# Shaping a nanobody against a lactococcin 972 family bacteriocin

The target is a lactococcin 972 family bacteriocin from Arthrobacter.

Target sequence: MSFKKKFALLGLTAALSAGALAPAMAASMNVGGGVLEYGTNGSVAYSNYFHARMNHYSTVQANGANYSSGCTVANAWSFKSVTQIPGVSYQYFYNFC

Starting nanobody, numbered sequentially along the chain: QVQLQESGGGLVQAGGSLRLSCAASGTILSFYSGGWYRQAPGKEREFVATILVTGTTRYADSVKGRFTISRDNAKNTVYLQMNSLKPEDTAVYYCAVRPPSDGRKIYWGQGTQVTVSS

Folding the sequences together gives this model.
């Protein structure tokens, strides 16, 4: 995948317990001229992206599998979430379309 | 049930300022990303500003440097400070909140009229 204006973020887990609820984490980052809103809330992992000028999408990667929003017009939010599972590694992406 | 109540709109001369308020009930606002949108007559509703659960803010290009979004968690209220107002800012302004985990579950206020006269 082209790396231009894209990067991977690793979800942070504060505690490891088999069968326990996954940690919650809310984060944001100004990237690619837009803003990425990402993280977990104990039930879902999410990746949301906003860009004022470019059509875009956002992706949650769960243990290497990609789950992406649809292509979203400029000046609107893209949204993607997946069920959060304890022990799964999450990464978050955005790109332009 | 989440309910949003906007206030602070009105008539103001160009160059003036207004502060809009959006008081939330039925939830704790700090769990939501907040925002303001506006709709002028004959136009589609457009994004104005957002404040994320993390505190990060973003603005439409047309208002950047003139408008400031903020949140007071103790009062469960989102604000929009509008400075250097122009007639082009005339619109109904809508408060909105959404959970980051389900952005399609967006809640809207009823809107407040802002009219900027020359």
């Amino acid at each position: 995948m082209s790396f231009k204006k894209k990067f991977a973020l690793l979800g942070l887990t504060a505690a490891l317990s088999a069968g326990a609820l996954a940690p919650a984490m809310a984060a944001s980052m100004n990237v690619g001229g837009g803003v990425l809103e990402y993280g977990t809330n104990g039930s879902v992992a999410y990746s949301n992206y906003f860009h004022a000028r470019m059509n875009h999408y956002s992706t949650v990667q769960a243990n290497g599998a990609n789950y992406s929003s649809g292509c979203t017009v400029a000046n609107a939010w893209s949204f993607k979430s997946v069920t959060q599972i304890p022990g799964v590694s999450y990464q978050y992406f955005y790109n332009f379309c | 049930q989440v309910q949003l109540q906007e206030s602070g709109g009105g008539l103001v001369q160009a160059g003036g300022s207004l502060r809009l308020s959006c008081a939330a009930s039925g939830t704790i606002l700090s769990f939501y990303s907040g925002g303001w949108y506006r709709q002028a007559p004959g136009k589609e509703r457009e994004f104005v500003a957002t404040i994320l659960v993390t505190g990060t803010t973003r603005y439409a290009d047309s208002v950047k440097g003139r408008f400031t979004i903020s949140r007071d968690n103790a009062k469960n209220t989102v604000y929009l400070q509008m400075n250097s107002l122009k007639p082009e800012d005339t619109a109904v302004y809508y408060c909105a909140v959404r959970p980051p985990s389900d952005g399609r579950k967006i809640y809207w206020g009823q809107g407040t009229q802002v009219t900027v006269s020359s």

All structures and outcomes here come from comparing computed models, and none has been measured.

## The binder's CDR2 and CDR3 loops

Judged against the starting nanobody, our first template, the p.Arg58Asn design's predicted hold on the target is far looser. In CDR2, Arg58 hydrogen-bonds to the target's Asn30 and the backbone of Gly33 and Gly34, and rests against Gly34 and Val35. Asparagine probably cannot reach as far, but the design has no reliable pose to show whether that is the cause.

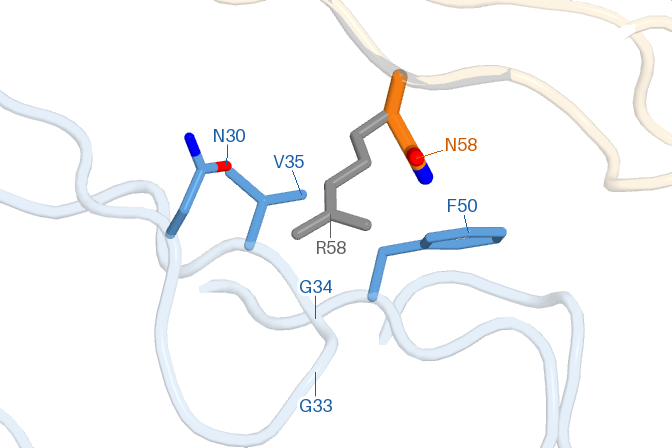
The p.Arg58Asn variant laid onto the template's pose, with the old side chain gray, the new one orange, and target Asn30, Gly33, Gly34, Val35 and Phe50 blue. These views use one predicted model apiece and draw its polar contacts as dashes; the text counts only contacts that most of the models share.

Relative to the template, p.Asp102Tyr is predicted to make a far poorer binder. Asp102, in CDR3, has no stable contact to lose, and the tyrosine design cannot be placed with confidence, so the contacts leave this drop unexplained.

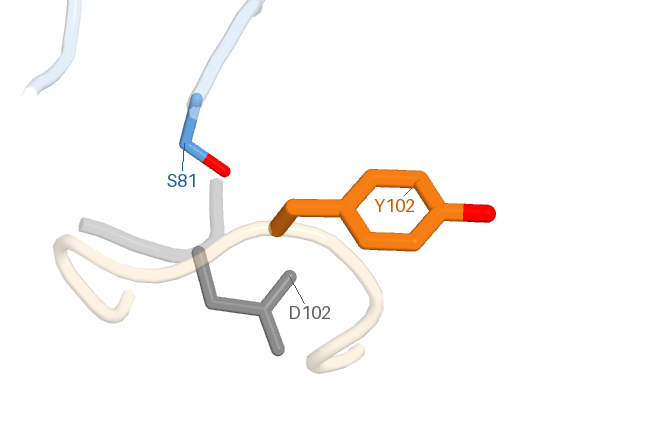
The p.Asp102Tyr variant laid onto the template's pose, near target Ser81.

Under p.Thr56Ile, interaction with the target is expected to be strongly disfavoured. Thr56 in CDR2 hydrogen-bonds to target Ser28, and isoleucine lacks the hydroxyl to do so. That loss may matter in this template, though the new pose is too uncertain to tell.

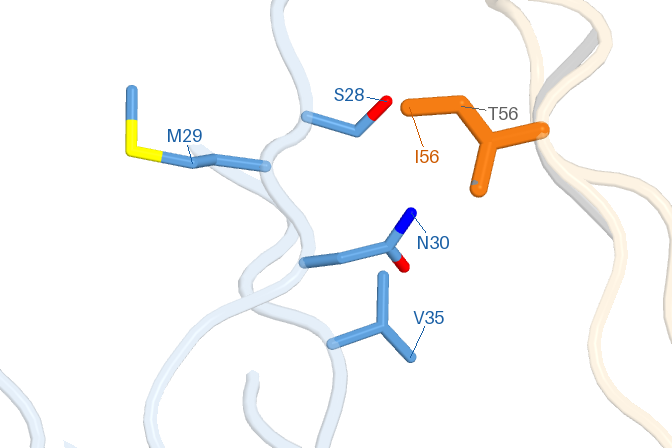
The p.Thr56Ile variant laid onto the template's pose, beside target Ser28, Met29, Asn30 and Val35.

With p.Arg58Ala + p.Ser101Ala, the modelled hold is far firmer, and this design becomes the template. Ala58 gives up arginine's hydrogen bonds and settles against target Phe50. In CDR3, Ala101 trades serine's hydrogen bond to target Asn41 and contact with Val44 for packing against Tyr46, keeping its backbone bond to Ser81. Small nonpolar groups may fit these aromatic rings well, but neither replacement can take the credit alone.

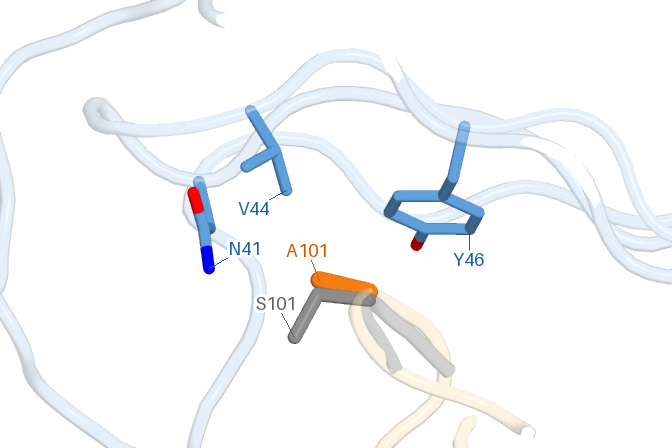
The p.Ser101Ala replacement with target Asn41, Val44 and Tyr46.

## CDR2 and the target's Ala26 to Glu37 stretch

Relative to the new template, p.Val53Asp makes a much poorer predicted binder. Val53 in CDR2 only grazes target Ala26 and Glu37. Aspartate could bring a repelling negative charge near Glu37, although no dependable pose supports that reading.

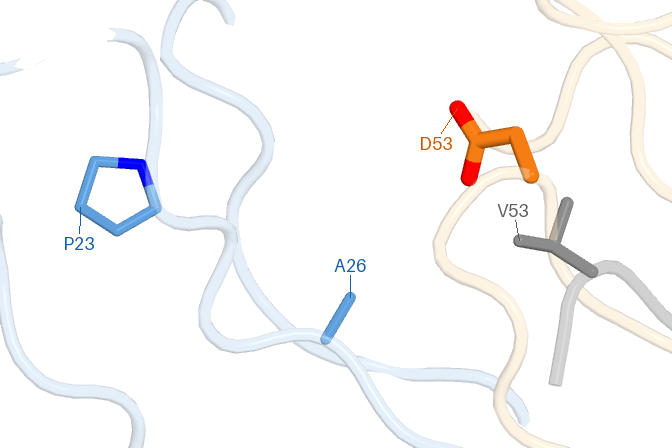
The p.Val53Asp replacement with target Pro23 and Ala26.

When p.Thr56Ile is tried on this template, the predicted interaction is favoured, and the replacement is kept. Ile56 gives up the hydrogen bond to target Ser28 and lies against Ser28, Met29 and Val35, while the binder's Thr54 loses contact with target Ala26. Broader packing seems to outweigh the lost bond. The same replacement fared badly before Ala58 and Ala101 arrived, so its value depends on the rest of the binder.

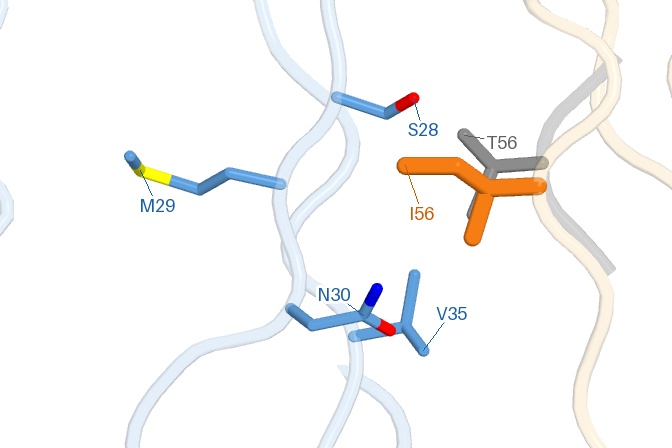
The p.Thr56Ile replacement with target Ser28, Met29, Asn30 and Val35.

## Around the target's Glu37 and Phe79

Judged against the template, p.Ala58Trp + p.Tyr59Phe + p.Arg98Leu + p.Pro100Ser has a far looser computed hold. In the template's CDR2, Ala58 meets target Phe50, and Tyr59 brushes target Phe50 and Ala52. In CDR3, Arg98 forms a salt bridge with target Glu37 and leans on Phe79, while Pro100 sits against target Glu37 and Tyr46 with a backbone hydrogen bond to Asn48. No trustworthy pose emerges, and crowding at 58 and lost charge at 98 are both plausible causes.

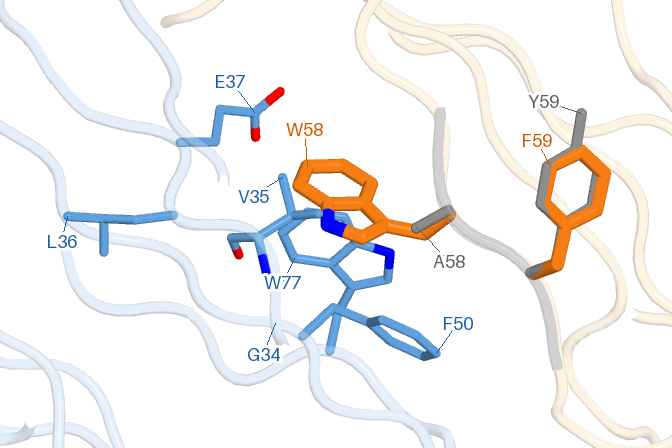
The p.Ala58Trp + p.Tyr59Phe replacements laid onto the template's pose, near target Val35, Glu37, Phe50 and Trp77.

The combination p.Ile28Thr + p.Ser33Thr + p.Asp102Tyr + p.Ile106Met makes a better predicted binder and becomes the template. In CDR1, Thr33 preserves serine's hydrogen bond to target Glu37. Tyr102 reaches target Val44, where aspartate had no steady partner, while binder positions 28 (CDR1) and 106 (CDR3) make no lasting contact before or after. The binder's Ala58 also gains target Val35, and its Arg104 gains target Phe79. The added packing may explain the gain, but the individual contributions cannot be separated.

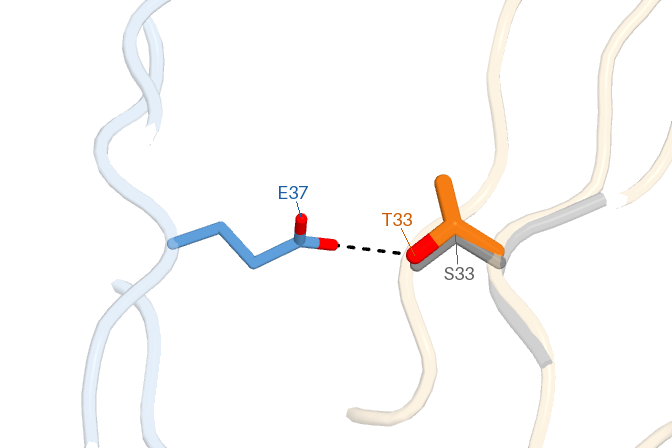
The p.Ser33Thr replacement with target Glu37.

Under p.Arg98His, the modelled interaction is disfavoured. Like arginine, histidine lies against target Trp77 and Phe79, but it offers Glu37 a hydrogen bond in place of the salt bridge. Histidine is shorter and mostly neutral, which suggests that arginine's reach and charge matter here.

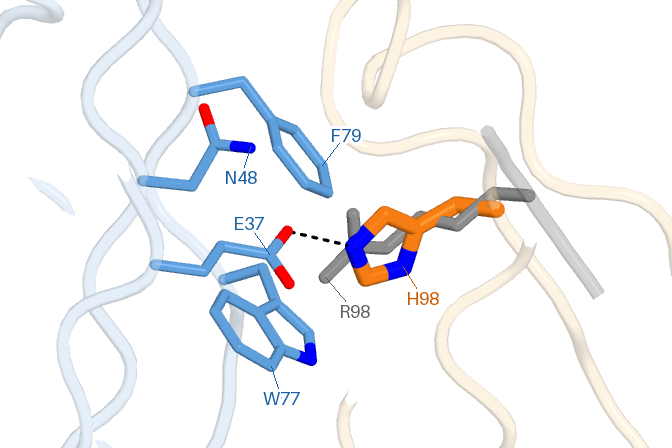
The p.Arg98His replacement with target Glu37, Asn48, Trp77 and Phe79.

With p.Gly103Pro, the predicted hold is neither firmer nor looser, so the template stays. Gly103 in CDR3 only skims target Phe79. Proline rests against that ring, but the binder's Arg104 loses its contact there, and the two changes may cancel.

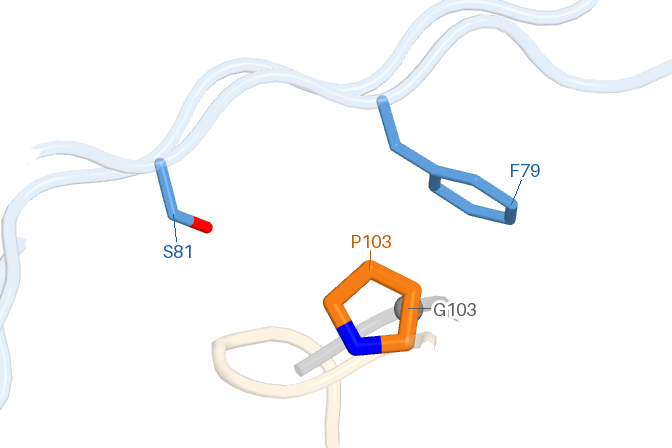
The p.Gly103Pro replacement with target Phe79 and Ser81.

## The target surface around Val35, Tyr46 and Trp77

Relative to the template, p.Leu52Arg + p.Thr54Asn + p.Ala58Tyr + p.Pro100Leu is predicted to make a far poorer binder. In CDR2, Leu52 nestles against target Val35, Glu37 and Trp77, while Thr54 touches target Ala27 and hydrogen-bonds to Ser28. Ala58 and Pro100 also lie against the target. Every new side chain is larger, so crowding is possible, but the model settles on no clear arrangement.

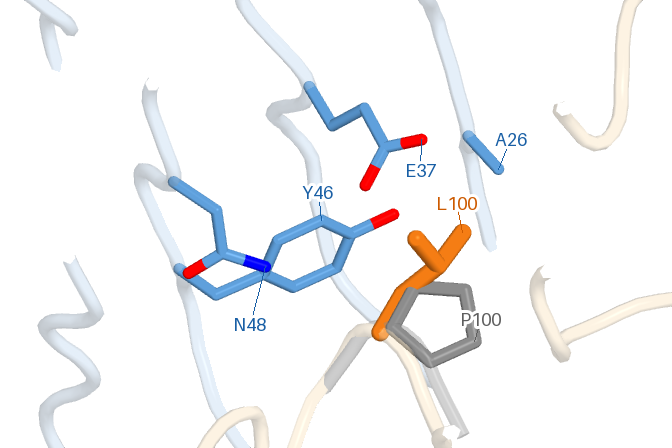
The p.Pro100Leu replacement with target Ala26, Glu37, Tyr46 and Asn48.

Under p.Leu52Asn + p.Arg98Ser, interaction is expected to be heavily disfavoured. Both original residues touch target Glu37 and Trp77, and the new design has no reliable pose. Small polar side chains probably replace neither leucine's nonpolar surface nor arginine's salt bridge.

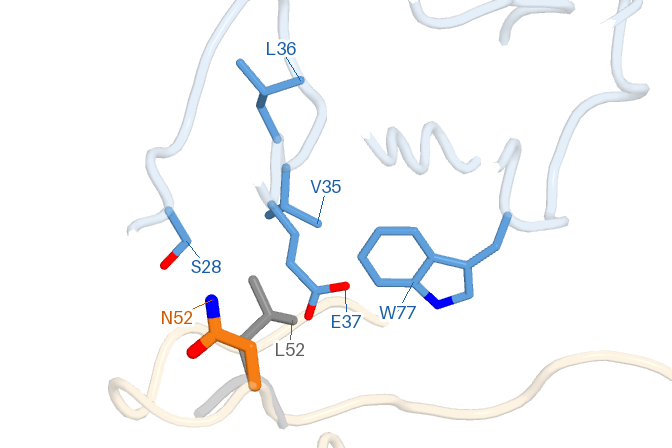
The p.Leu52Asn replacement laid onto the template's pose, near target Ser28, Val35, Glu37 and Trp77.

Judged against the template, p.Arg98Tyr + p.Pro100Tyr has a much looser predicted hold. Tyrosine cannot reproduce Arg98's salt bridge to target Glu37, and a second large ring may not fit where compact Pro100 meets target Glu37 and Tyr46. The placement is too uncertain to confirm either idea.

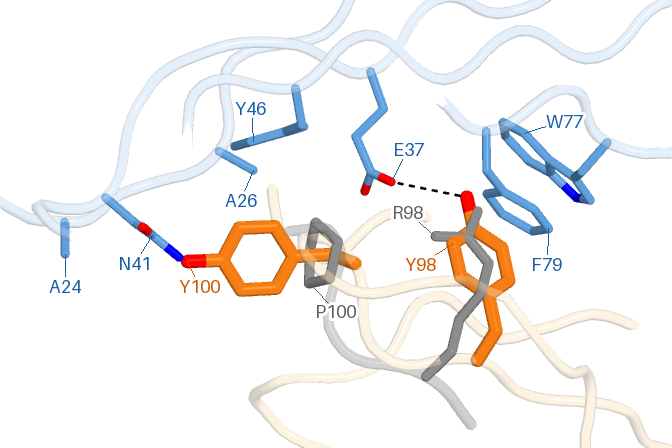
The p.Arg98Tyr + p.Pro100Tyr replacements with target Glu37, Asn41, Tyr46, Trp77 and Phe79.

The set p.Thr33Tyr + p.Thr50Trp + p.Leu52Ala + p.Ile56Thr makes a far poorer binder in the prediction. Large rings replace Thr33, which bonds to target Glu37, and CDR2's Thr50, which touches target Trp77. Meanwhile, Leu52 and Ile56 shrink where they cover target Val35. This could create both clashes and gaps, though no convincing pose is available to check.

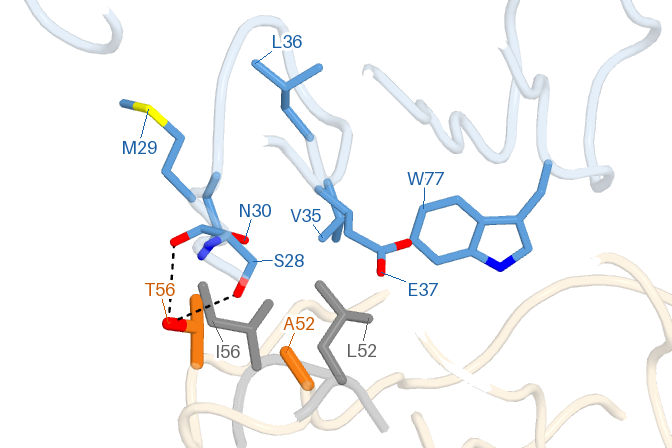
The p.Leu52Ala + p.Ile56Thr replacements with target Ser28, Met29, Asn30, Val35, Glu37 and Trp77.

## The CDR3 tip and the CDR2 flank

Under p.Ala101Ser + p.Tyr102Asp, the computed interaction is essentially unaffected, and the template is retained. Ser101 keeps alanine's contact with target Tyr46 and turns packing against Asn41 into a hydrogen bond. Asp102 lets go of target Val44, and the binder's Arg104 leaves target Phe79. Since restoring both starting residues changes so little, this part of CDR3 appears tolerant.

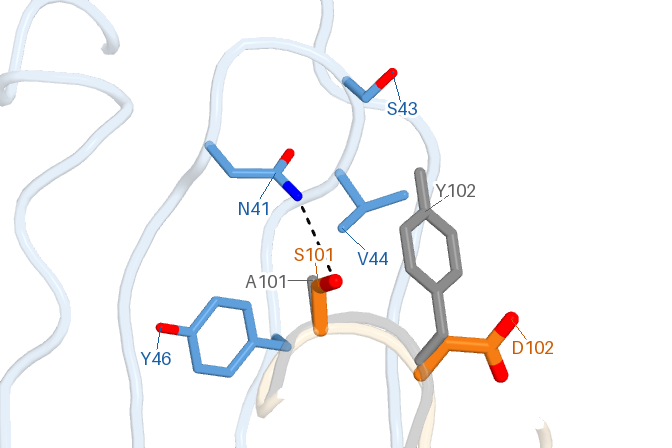
The p.Ala101Ser + p.Tyr102Asp replacements with target Asn41, Ser43, Val44 and Tyr46.

With p.Ile56Met, the predicted hold is about as firm as the template's, and isoleucine stays. Both side chains cover target Ser28, Met29, Asn30 and Val35, suggesting that nonpolar bulk matters more here than exact shape.

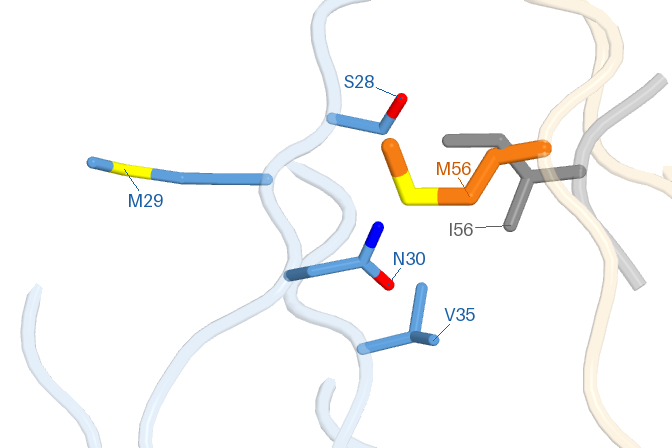
The p.Ile56Met replacement with target Ser28, Met29, Asn30 and Val35.

Relative to the template, p.Phe31Ala + p.Arg98Phe + p.Ala101Ser + p.Tyr102Asp makes a poorer predicted binder. Phe98 keeps target Trp77 and Phe79 but loses the Glu37 salt bridge. Position 31 in CDR1 has no stable contact either way, while Ser101 bonds to target Asn41 and Ser81, and Asp102 releases target Val44. Elsewhere, the binder's Thr33 gains target Trp77, its Phe47 loses a backbone bond to target Asn75, and its Arg104 leaves target Phe79. Because the pair at 101 and 102 was neutral alone, the missing salt bridge is the likeliest cause, although position 31 may contribute.

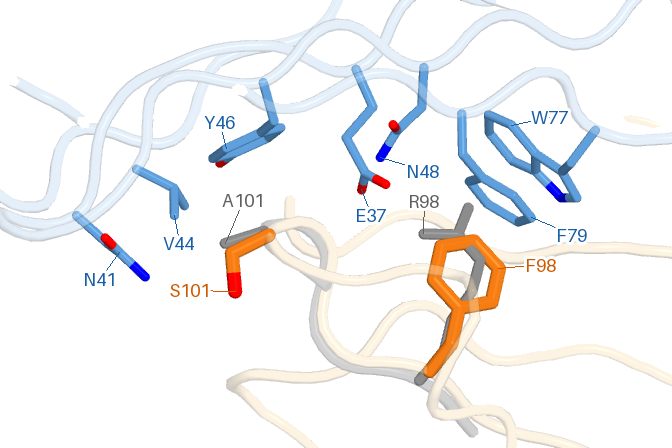
The p.Arg98Phe + p.Ala101Ser replacements with target Glu37, Asn41, Tyr46, Trp77 and Phe79.

Under p.Ile56Gly + p.Pro100Thr, the modelled interaction is strongly disfavoured. Thr100 retains proline's contacts with target Glu37, Tyr46 and Asn48, but Gly56 reduces isoleucine's broad patch to a faint touch on target Ser28. The binder's Phe47, Ala58 and Asp61 lose packing against target Asn75, Phe50 and Arg53, respectively, while its Thr54 regains target Ala26. The lost side chain at 56 looks most responsible, though removing proline's rigidity could also matter.

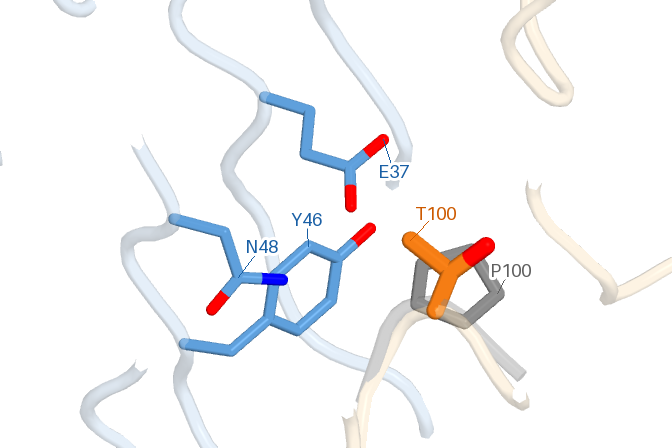
The p.Pro100Thr replacement with target Glu37, Tyr46 and Asn48.

Judged against the template, p.Leu52Ser + p.Thr57Asn + p.Ala101Ile + p.Gly103Leu has a far looser predicted hold. Ser52 exchanges leucine's packing against target Val35, Glu37 and Trp77 for a hydrogen bond to Ser28. Position 57 in CDR2 still only grazes the target, Ile101 adds target Val44, and Leu103 finds no steady partner. The binder's Thr50 and Tyr102 gain contacts, while its Phe47, Thr54 and Ala58 lose some. Losing Leu52 is a plausible cause, since every design that replaces it fares badly, though always alongside other changes.

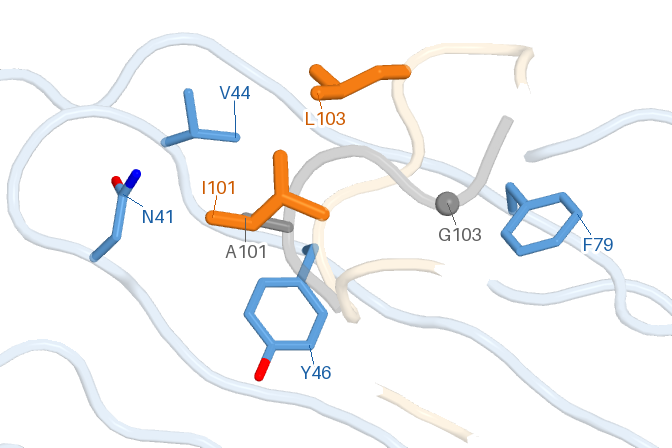
The p.Ala101Ile + p.Gly103Leu replacements with target Asn41, Val44, Tyr46 and Phe79.

## The whole interface

The best design carries p.Ile28Thr + p.Ser33Thr + p.Thr56Ile + p.Arg58Ala + p.Ser101Ala + p.Asp102Tyr + p.Ile106Met. It has a confidently modelled interface and is predicted to bind far better than the starting nanobody.

Final sequence: QVQLQESGGGLVQAGGSLRLSCAASGTTLSFYTGGWYRQAPGKEREFVATILVTGITAYADSVKGRFTISRDNAKNTVYLQMNSLKPEDTAVYYCAVRPPAYGRKMYWGQGTQVTVSS

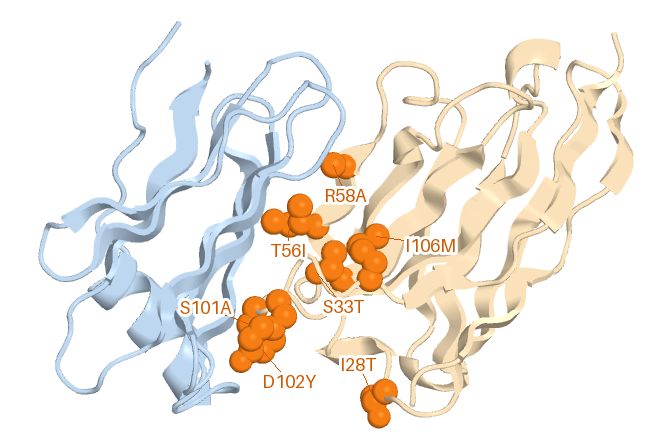
The final complex, with the target pale blue, the binder pale orange and the side chains that differ from the start as orange spheres.

The predictions favour a binder built around the target's Glu37 and the nonpolar strand surface beside it. At binder position 98, they prefer arginine, which pairs with that charge while lying against target Trp77 and Phe79. Histidine and phenylalanine keep the ring contacts but appear in weaker designs. A small hydroxyl side chain at 33, nonpolar Leu52 and compact Pro100 complete this centre, although the evidence for them comes from combined replacements.

Along CDR2, the models favour isoleucine or methionine at 56 to cover target Ser28 to Asn30 and Val35, in designs that also have small Ala58 against target Phe50. The binder's Thr54 hydrogen-bonds to target Ser28. In the framework, Phe47 meets target Phe50 and Asn75, and Asp61 pairs with target Arg53, though neither position is varied here.

The CDR3 tip appears more forgiving, accepting Ser101 with Asp102, or proline at 103. The predictions argue against removing the charge at 98, placing aspartate at 53 or asparagine at 58, and combinations that strip nonpolar bulk from 52 or 56 or put large side chains at 58 or 100.